# Side-chain recognition between a minibinder and a NADAR domain protein

The target is a NADAR domain-containing protein from Actinomycetes: MLGAGRSPGRVAYRNRPGERQSTHVSLTGKPCLLDARVSRGEMAGCGTVVGMSDELALPLSVDEAVAAEKSGRRLKYLYFWGHRPARGGGVGPGCLSQWWPGAFSEDGHTYASAEHYMMAHKAWLFGDEASAAAILAAGHPRDAKNLGRAVRGFDQAVWESRRFDIVVRGNVAKFGQQPELLGFLLSTGDRVLVEASPHDRVWGIGLSAGDDRAASPTTWQGLNLLGFALMSARTTLRANHPTDLRTT

The starting design is a minibinder of 70 residues: MRWPISTPFERRAERIVREARSDDDFVRRLARLLRGADGDDYREVRQVMLDEGFTYKEVIAVFERVDRLK

Backbone model:
């Protein structure tokens, strides 16, 4: 018995040993539209290291990450969960959260967070203008999320087909308009971004970063849609902000 | 970095973390708060617990116990 005067709110627990995972992760059948192949006429500046690059297109789904691993690629991962600032107060992985505070604008609307963006565009997708207006005015992402749950005319299949692209666009705007956030996102290089949320199997992997099963996409328990959407946004923003155009 | 206002959910989580009288009371009250919860709800509770001095390992252990009650 450990009656050592610990606050009831401070409980020390051991993690359970890892359970075997045998379930397949669901497949999004969406082909990669970020094709690095040049259209006709873009080949003039490149022709040297074709086929010599070890870095083909990064995976944008669990199935692609599994295939890359099985082909012998060594994927590097960055795990994130929460919107806590880095130690020392700077911008760190917490900025990857949809709930990071930091307003941005698109097409005449201001969004208090990426969550506000996602929920407002959900409301517009289903023609619920009153919900969209309320979401834009919400003072906290929890309220935006709750309003998004009440969007009228909601259709799950339509939402599932559109939510990934909506989150990509929101994060392009978010990270493109805040230089400190852009710097962080681009600094992640070609790492696979992984939302290590133990209780989100859609946007995260359904596992904490400390779970042994988080180390390989073959044992993830979720789709990691936020991680992959951030990677897609990173690719877009890197193309829009080419390095070394006028330096060094 | 914090939002300028707190939500009723966040305030309930803070009360549970600060006011629980035993480990069993703490876990039972968190399980009620987190009934039907999603990943964002757990993330907020995690953030509250970390702010109150819990370690990441302690948070995960508590969540495992909460999940067994649900």

The site is built largely from loops. Target W81, H83, W99 and H199 offer rings to pack against, while target R142, K145 and R149 form a positively charged helical flank. The binder addresses this surface mainly through helix 3, with support from its N-terminal segment and helix 4. All structures here are modeled, and every effect on binding is a prediction drawn from them, with nothing measured.

## Candidate 1: E44D

With E44D, predicted binding comes out weaker than for the starting design. In binder helix 3, E44 lies against target W99 and forms a salt bridge with target R142. Aspartate keeps the charge but is a methylene shorter, so it may lack the reach to serve both partners. The variant cannot be placed reliably on the target, which leaves that explanation tentative.

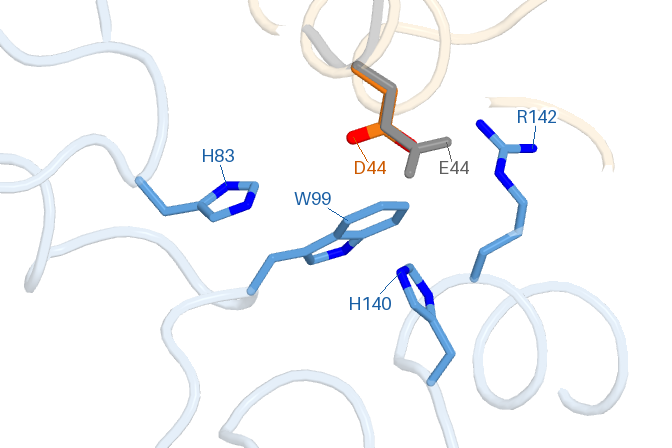
E44D laid onto the earlier design's pose, with the old side chain gray, the new one orange, and target H83, W99, H140 and R142 blue. These views use one predicted model apiece and draw its polar contacts as dashes; the discussion ignores those that don't recur across predictions.

## Candidate 2: Y42I

Introduced into this binder, Y42I is a predicted setback for binding. Binder Y42, also in helix 3, rests against target H199, whereas the isoleucine variant yields no trustworthy arrangement of the complex. Isoleucine is hydrophobic, but its branched shape is probably a poor substitute for a flat ring beside histidine. Tyrosine stays.

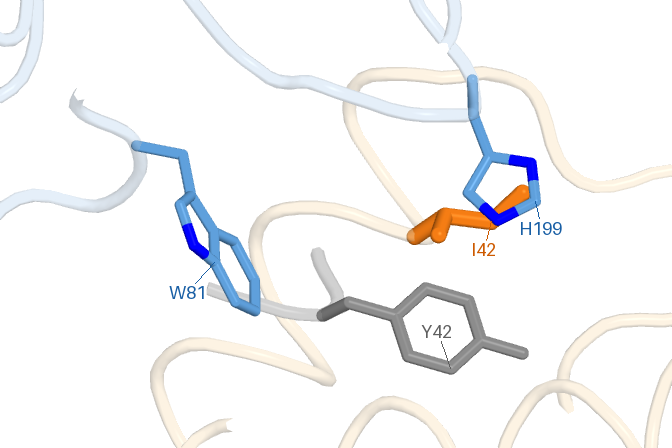
Y42I is shown with target W81 and H199.

## Candidate 3: D23E

For D23E, the prediction is essentially unchanged binding. In binder helix 2, D23 contacts target V11, and the longer glutamate contacts target Y13 instead. The acid appears to trade one peripheral contact for another of similar worth, and the starting design remains the current lead.

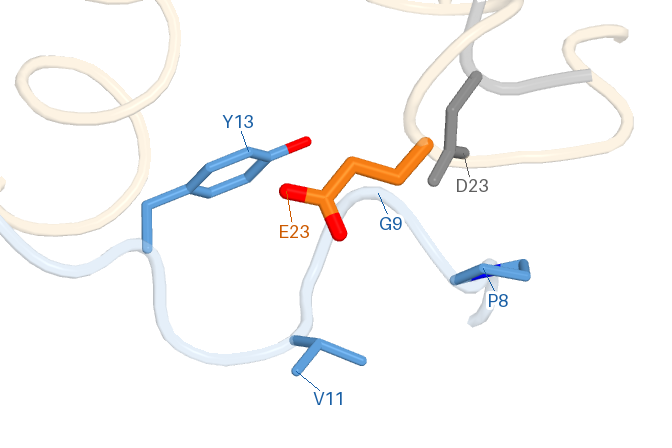
D23E is shown with target P8, G9, V11 and Y13.

## Candidate 4: R43M

R43M is predicted to be strongly favorable for binding. In binder helix 3, R43 lies against target W81, G82 and W99 and hydrogen bonds to target H83. Methionine gives up the hydrogen bond but keeps the packing as the binder settles into a different position.

A likely reason is that this tryptophan-lined patch prefers a flexible, nonpolar chain, which covers the rings without the cost of stripping water from a charged group. R43M is carried forward in the current lead.

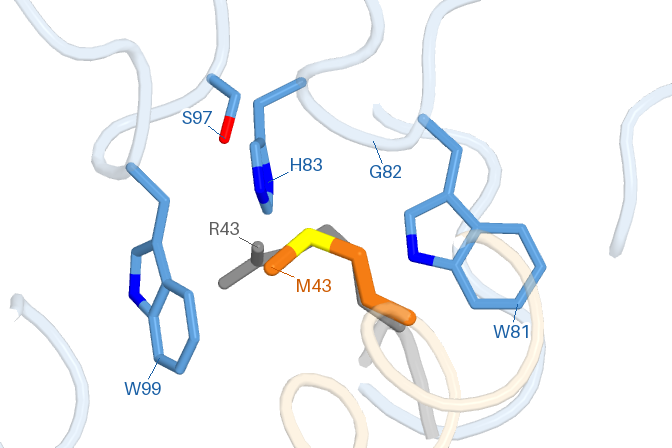
R43M is shown with target W81, G82, H83, S97 and W99.

## Candidate 5: Q47S

Modeling says that Q47S leaves the interface about as strong as before. In the current lead, Q47 of helix 3 hydrogen bonds to target H83 and lies against target H83 and R84. With serine, the binder moves and hydrogen bonds to target R84, in part through its backbone. The new polar contacts seem to offset the lost ones, and glutamine is retained.

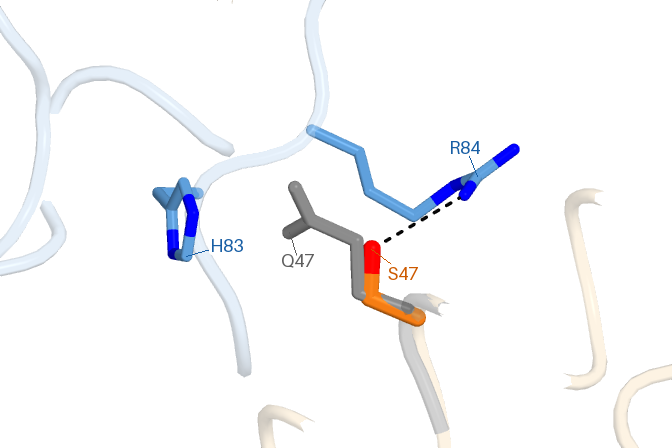
Q47S is shown with target H83 and R84.

## Candidate 6: V17E

The V17E variant is expected to bind far more weakly than the current lead. Binder V17, in helix 1, only grazes target G5, and glutamate finds no lasting partner. As the binder repositions, its E44 gains contact with target R142, while its Q47 loses the hydrogen bond to target H83.

These contacts hardly explain so large an effect. Possibly the charge disturbs the binder's own hydrophobic packing, which holds the contact helices in place.

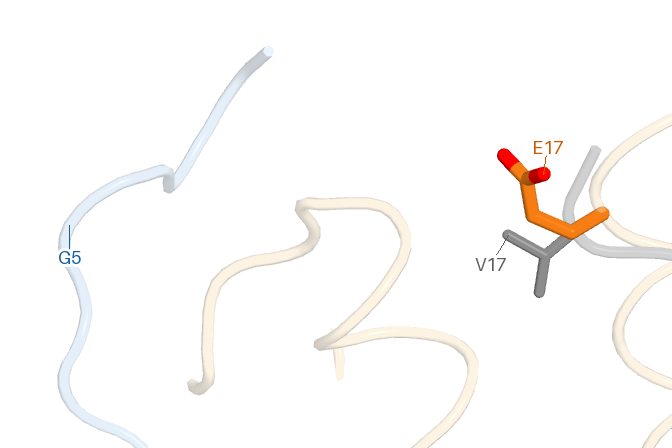
V17E is shown with target G5.

## Candidate 7: Y42K

With Y42K, computed binding comes out far weaker than for the current lead. The change removes the helix 3 ring that meets target H199, and no dependable binding geometry emerges. Since neither a branched hydrocarbon nor a long cationic chain replaces tyrosine, the aromatic face is plausibly what matters, although a role for the hydroxyl is not excluded.

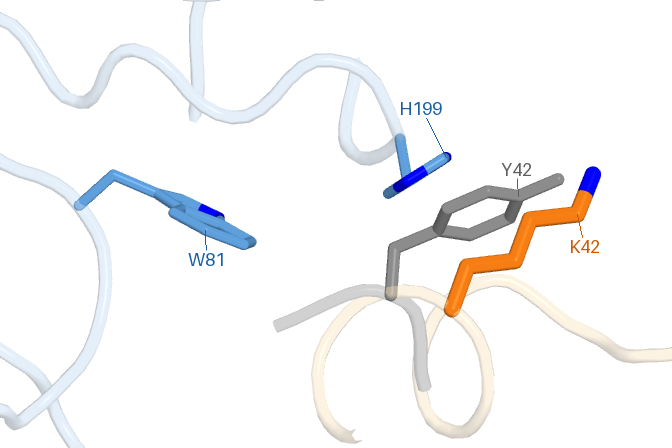
Y42K is shown with target W81 and H199.

## Candidate 8: M43H

Introduced into the current lead, M43H is a large setback for predicted binding. Histidine keeps methionine's contacts with target W81 and G82 and adds packing and hydrogen bonds with target H83, but it loses target W99. The binder also moves, and its Q47 no longer hydrogen bonds to target H83.

As with arginine at this position, polar bonding to that histidine seems to be worth less than a nonpolar fit between the tryptophans. Methionine stays.

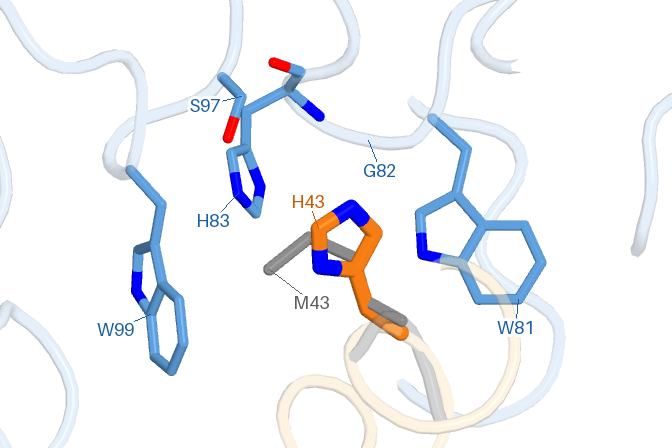
M43H is shown with target W81, G82, H83, S97 and W99.

## Candidate 9: F26L

For F26L, the computed verdict is binding level with the current lead. Binder F26, in helix 2, has no persistent contact with the target in this design, and neither does leucine, although the binder's placement alters. Another sizable hydrophobic residue apparently serves equally well here. The change is not kept.

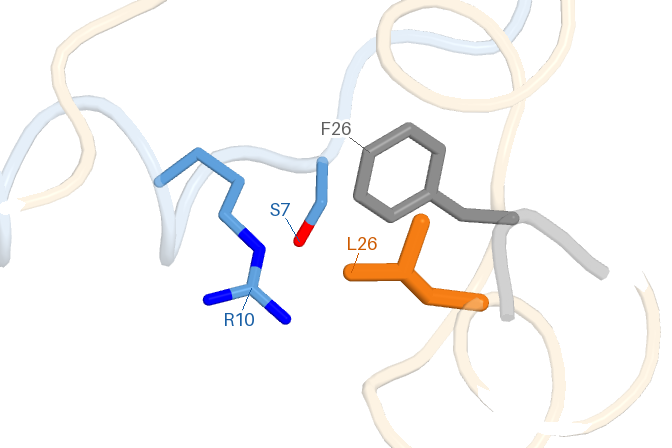
F26L is shown with target S7 and R10.

## Candidate 10: D40E

D40E is predicted to be unfavorable for binding. In binder helix 3, D40 sits against target W99 and K145 and forms a salt bridge with the lysine, despite the nearby negative charge of target E115. Glutamate preserves these relationships in a shifted complex but also approaches target D200. The extra length probably adds repulsion without adding attraction, so the shorter acid remains.

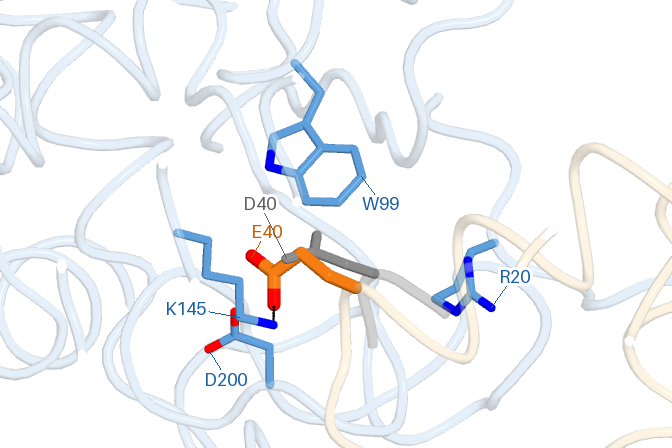
D40E is shown with target R20, W99, K145 and D200.

## Candidate 11: G39E

Modeling indicates that G39E weakens the interface. Binder G39, at the start of helix 3, makes a main-chain hydrogen bond with the backbone of target H199. Glutamate replaces it with packing against target H199 and D200 and a salt bridge to target K145. The binder moves, and its Q47 gains a hydrogen bond to the backbone of target H83.

The new carboxylate, however, lies close to target D200. As with D40E, repulsion from that acid may outweigh the favorable contacts, and the change is dropped.

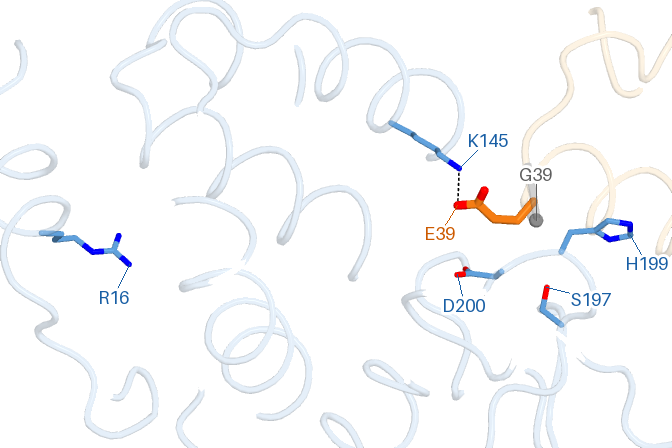
G39E is shown with target R16, K145, S197, H199 and D200.

## Candidate 12: Y56W

The Y56W variant is expected to show weaker binding than the current lead. In binder helix 4, Y56 makes only glancing contact with target R84. Tryptophan lies against target Y13 instead, and the binder is displaced. Accommodating the larger ring may compromise the fit elsewhere, although the contacts do not establish this.

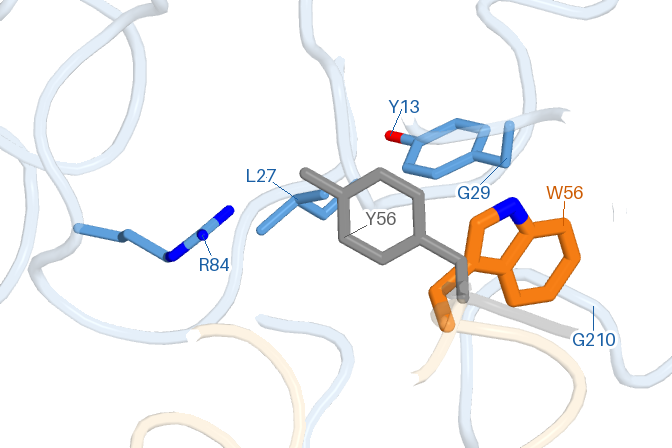
Y56W is shown with target Y13, L27, G29, R84 and G210.

## Candidate 13: E44Q

With E44Q, predicted binding comes out far weaker than for the current lead. Binder E44 rests against target W99 in this design. Glutamine keeps that contact and, in an altered pose, even hydrogen bonds to target R142, so the contacts alone do not explain the loss.

The missing charge is the likeliest cause, since glutamate can attract the target's basic flank even without a direct salt bridge. Together with E44D, this suggests that the position needs both charge and length.

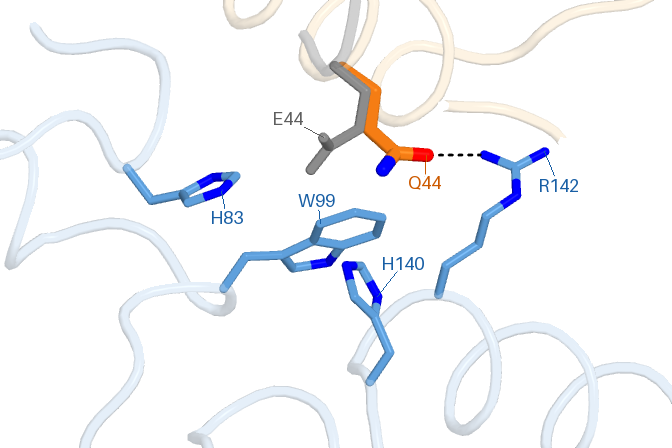
E44Q is shown with target H83, W99, H140 and R142.

## Candidate 14: G39A

Introduced into this binder, G39A is a predicted improvement for binding. Glycine's backbone hydrogen bond to target H199 gives way to alanine packing against target H199 and D200. The binder adjusts its position, and its E44 gains a hydrogen bond to target H83.

A methyl group plausibly fills this space without the charge that glutamate brings near target D200, and alanine may also steady the helix. G39A joins R43M in the current lead.

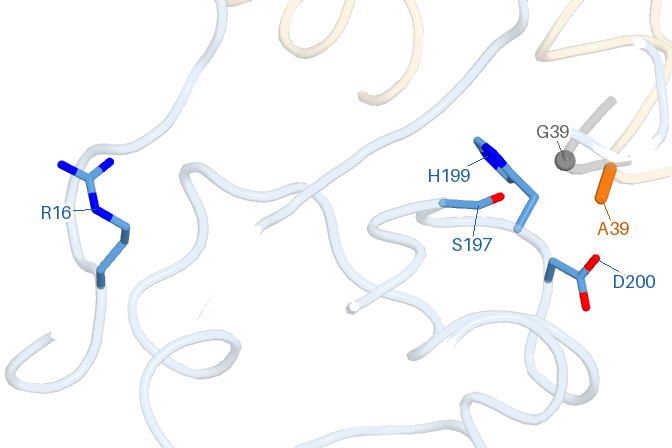
G39A is shown with target R16, S197, H199 and D200.

## Candidate 15: M43A

For M43A, the prediction is greatly weakened binding. In the current lead, binder M43 spans target W81, G82, H83 and W99, whereas alanine scarcely reaches target W81. Binder E44 exchanges its hydrogen bond to target H83 for a salt bridge with target R142, evidently too little compensation. Nonpolar character seems useful here only when the side chain is long enough to fill the patch.

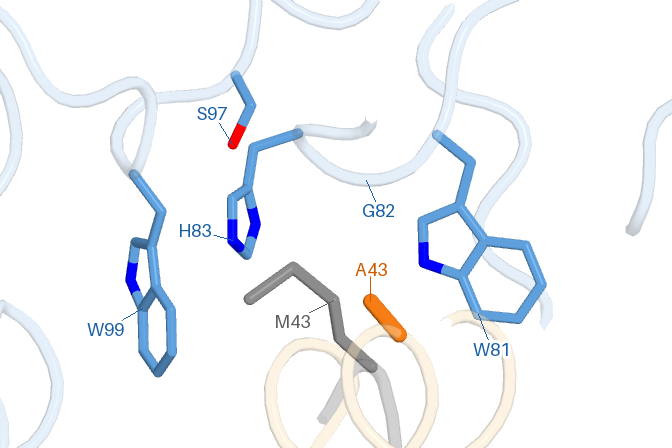
M43A is shown with target W81, G82, H83, S97 and W99.

## Candidate 16: E52D

E52D is predicted to be neutral for binding. Near the end of binder helix 3, E52 brushes target G3, and aspartate similarly brushes target G5. Acid length appears to matter little where there is no close partner, in contrast to binder positions 40 and 44. The current lead is unchanged.

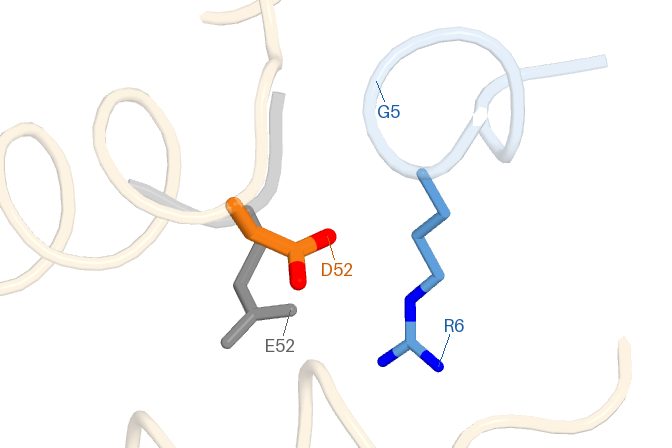
E52D is shown with target G5 and R6.

## Candidate 17: Y56E

Modeling says that Y56E strengthens the interface. Tyrosine's marginal contact with target R84 is replaced by an equally marginal one between glutamate and target W81. Further along helix 4, however, binder I60 now lies against target W81.

The benefit may therefore be indirect, with removal of a bulky ring letting the helix seat more closely. That reading also fits Y56W, though it leaves the role of the charge open. Y56E is carried forward.

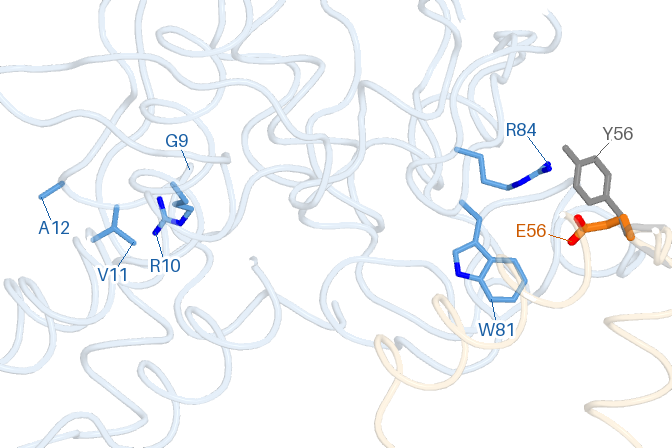
Y56E is shown with target G9, R10, V11, A12, W81 and R84.

## Candidate 18: F9D

The F9D variant is expected to bind far more weakly than the current lead. In binder helix 1, F9 lies against target R142. Aspartate hardly reaches that arginine and forms no salt bridge, despite its complementary charge. The phenyl ring probably provides a broad surface for the arginine, perhaps with cation–π attraction, that a short acid cannot reproduce. Phenylalanine stays.

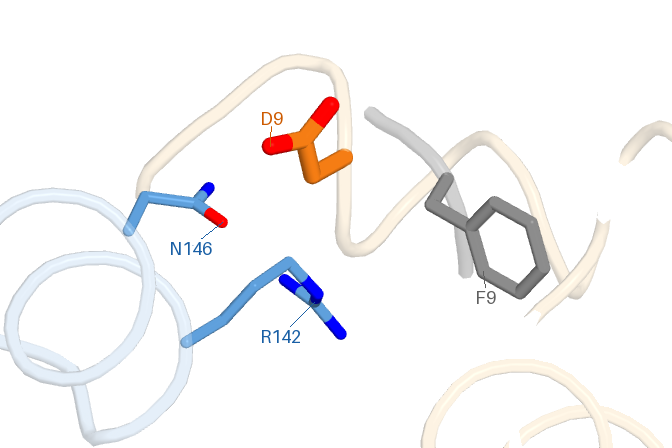
F9D is shown with target R142 and N146.

## The resulting design

The best design overall carries G39A/R43M/Y56E. It is predicted to bind far better than the starting design, and its interface is modeled with confidence.

Its sequence is: MRWPISTPFERRAERIVREARSDDDFVRRLARLLRGADADDYMEVRQVMLDEGFTEKEVIAVFERVDRLK

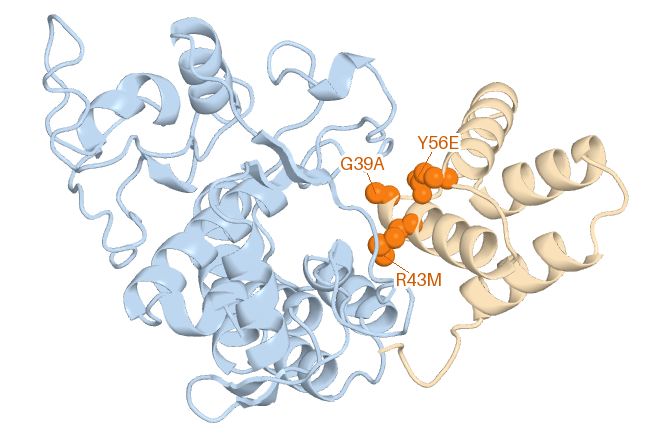
The whole final complex is shown with the target pale blue, the binder pale orange, and the side chains of G39A/R43M/Y56E as orange spheres.

## What this target wants from a binder

The predictions favor an interface centered on binder helix 3. Position 43 calls for a long, flexible, nonpolar side chain beside target G82, H83 and W99, with methionine preferred over arginine, histidine and alanine. Binder position 42 favors tyrosine against target H199, and position 39 favors a small, uncharged alanine beside target H199 and D200.

Along the basic flank, the predictions favor acids of particular lengths: aspartate at binder position 40 for target K145, and glutamate at binder position 44 for target R142. That arginine is also well served by the ring of binder F9. In binder helix 4, glutamate is preferred to a large aromatic residue at position 56. Binder W3, D38, D41, R46 and F63 make further modeled contacts, but their preferences are untested. Binder positions 23, 26, 47 and 52 tolerate the replacements tried.

The predictions disfavor bringing a carboxylate close to target D200, shortening or neutralizing binder E44, replacing the rings of binder F9 and Y42, and placing an acid at binder V17, even though it scarcely meets the target. An added hydrogen bond or salt bridge does not by itself promise stronger predicted binding, and it has to be weighed against the packing and charge balance given up to make it.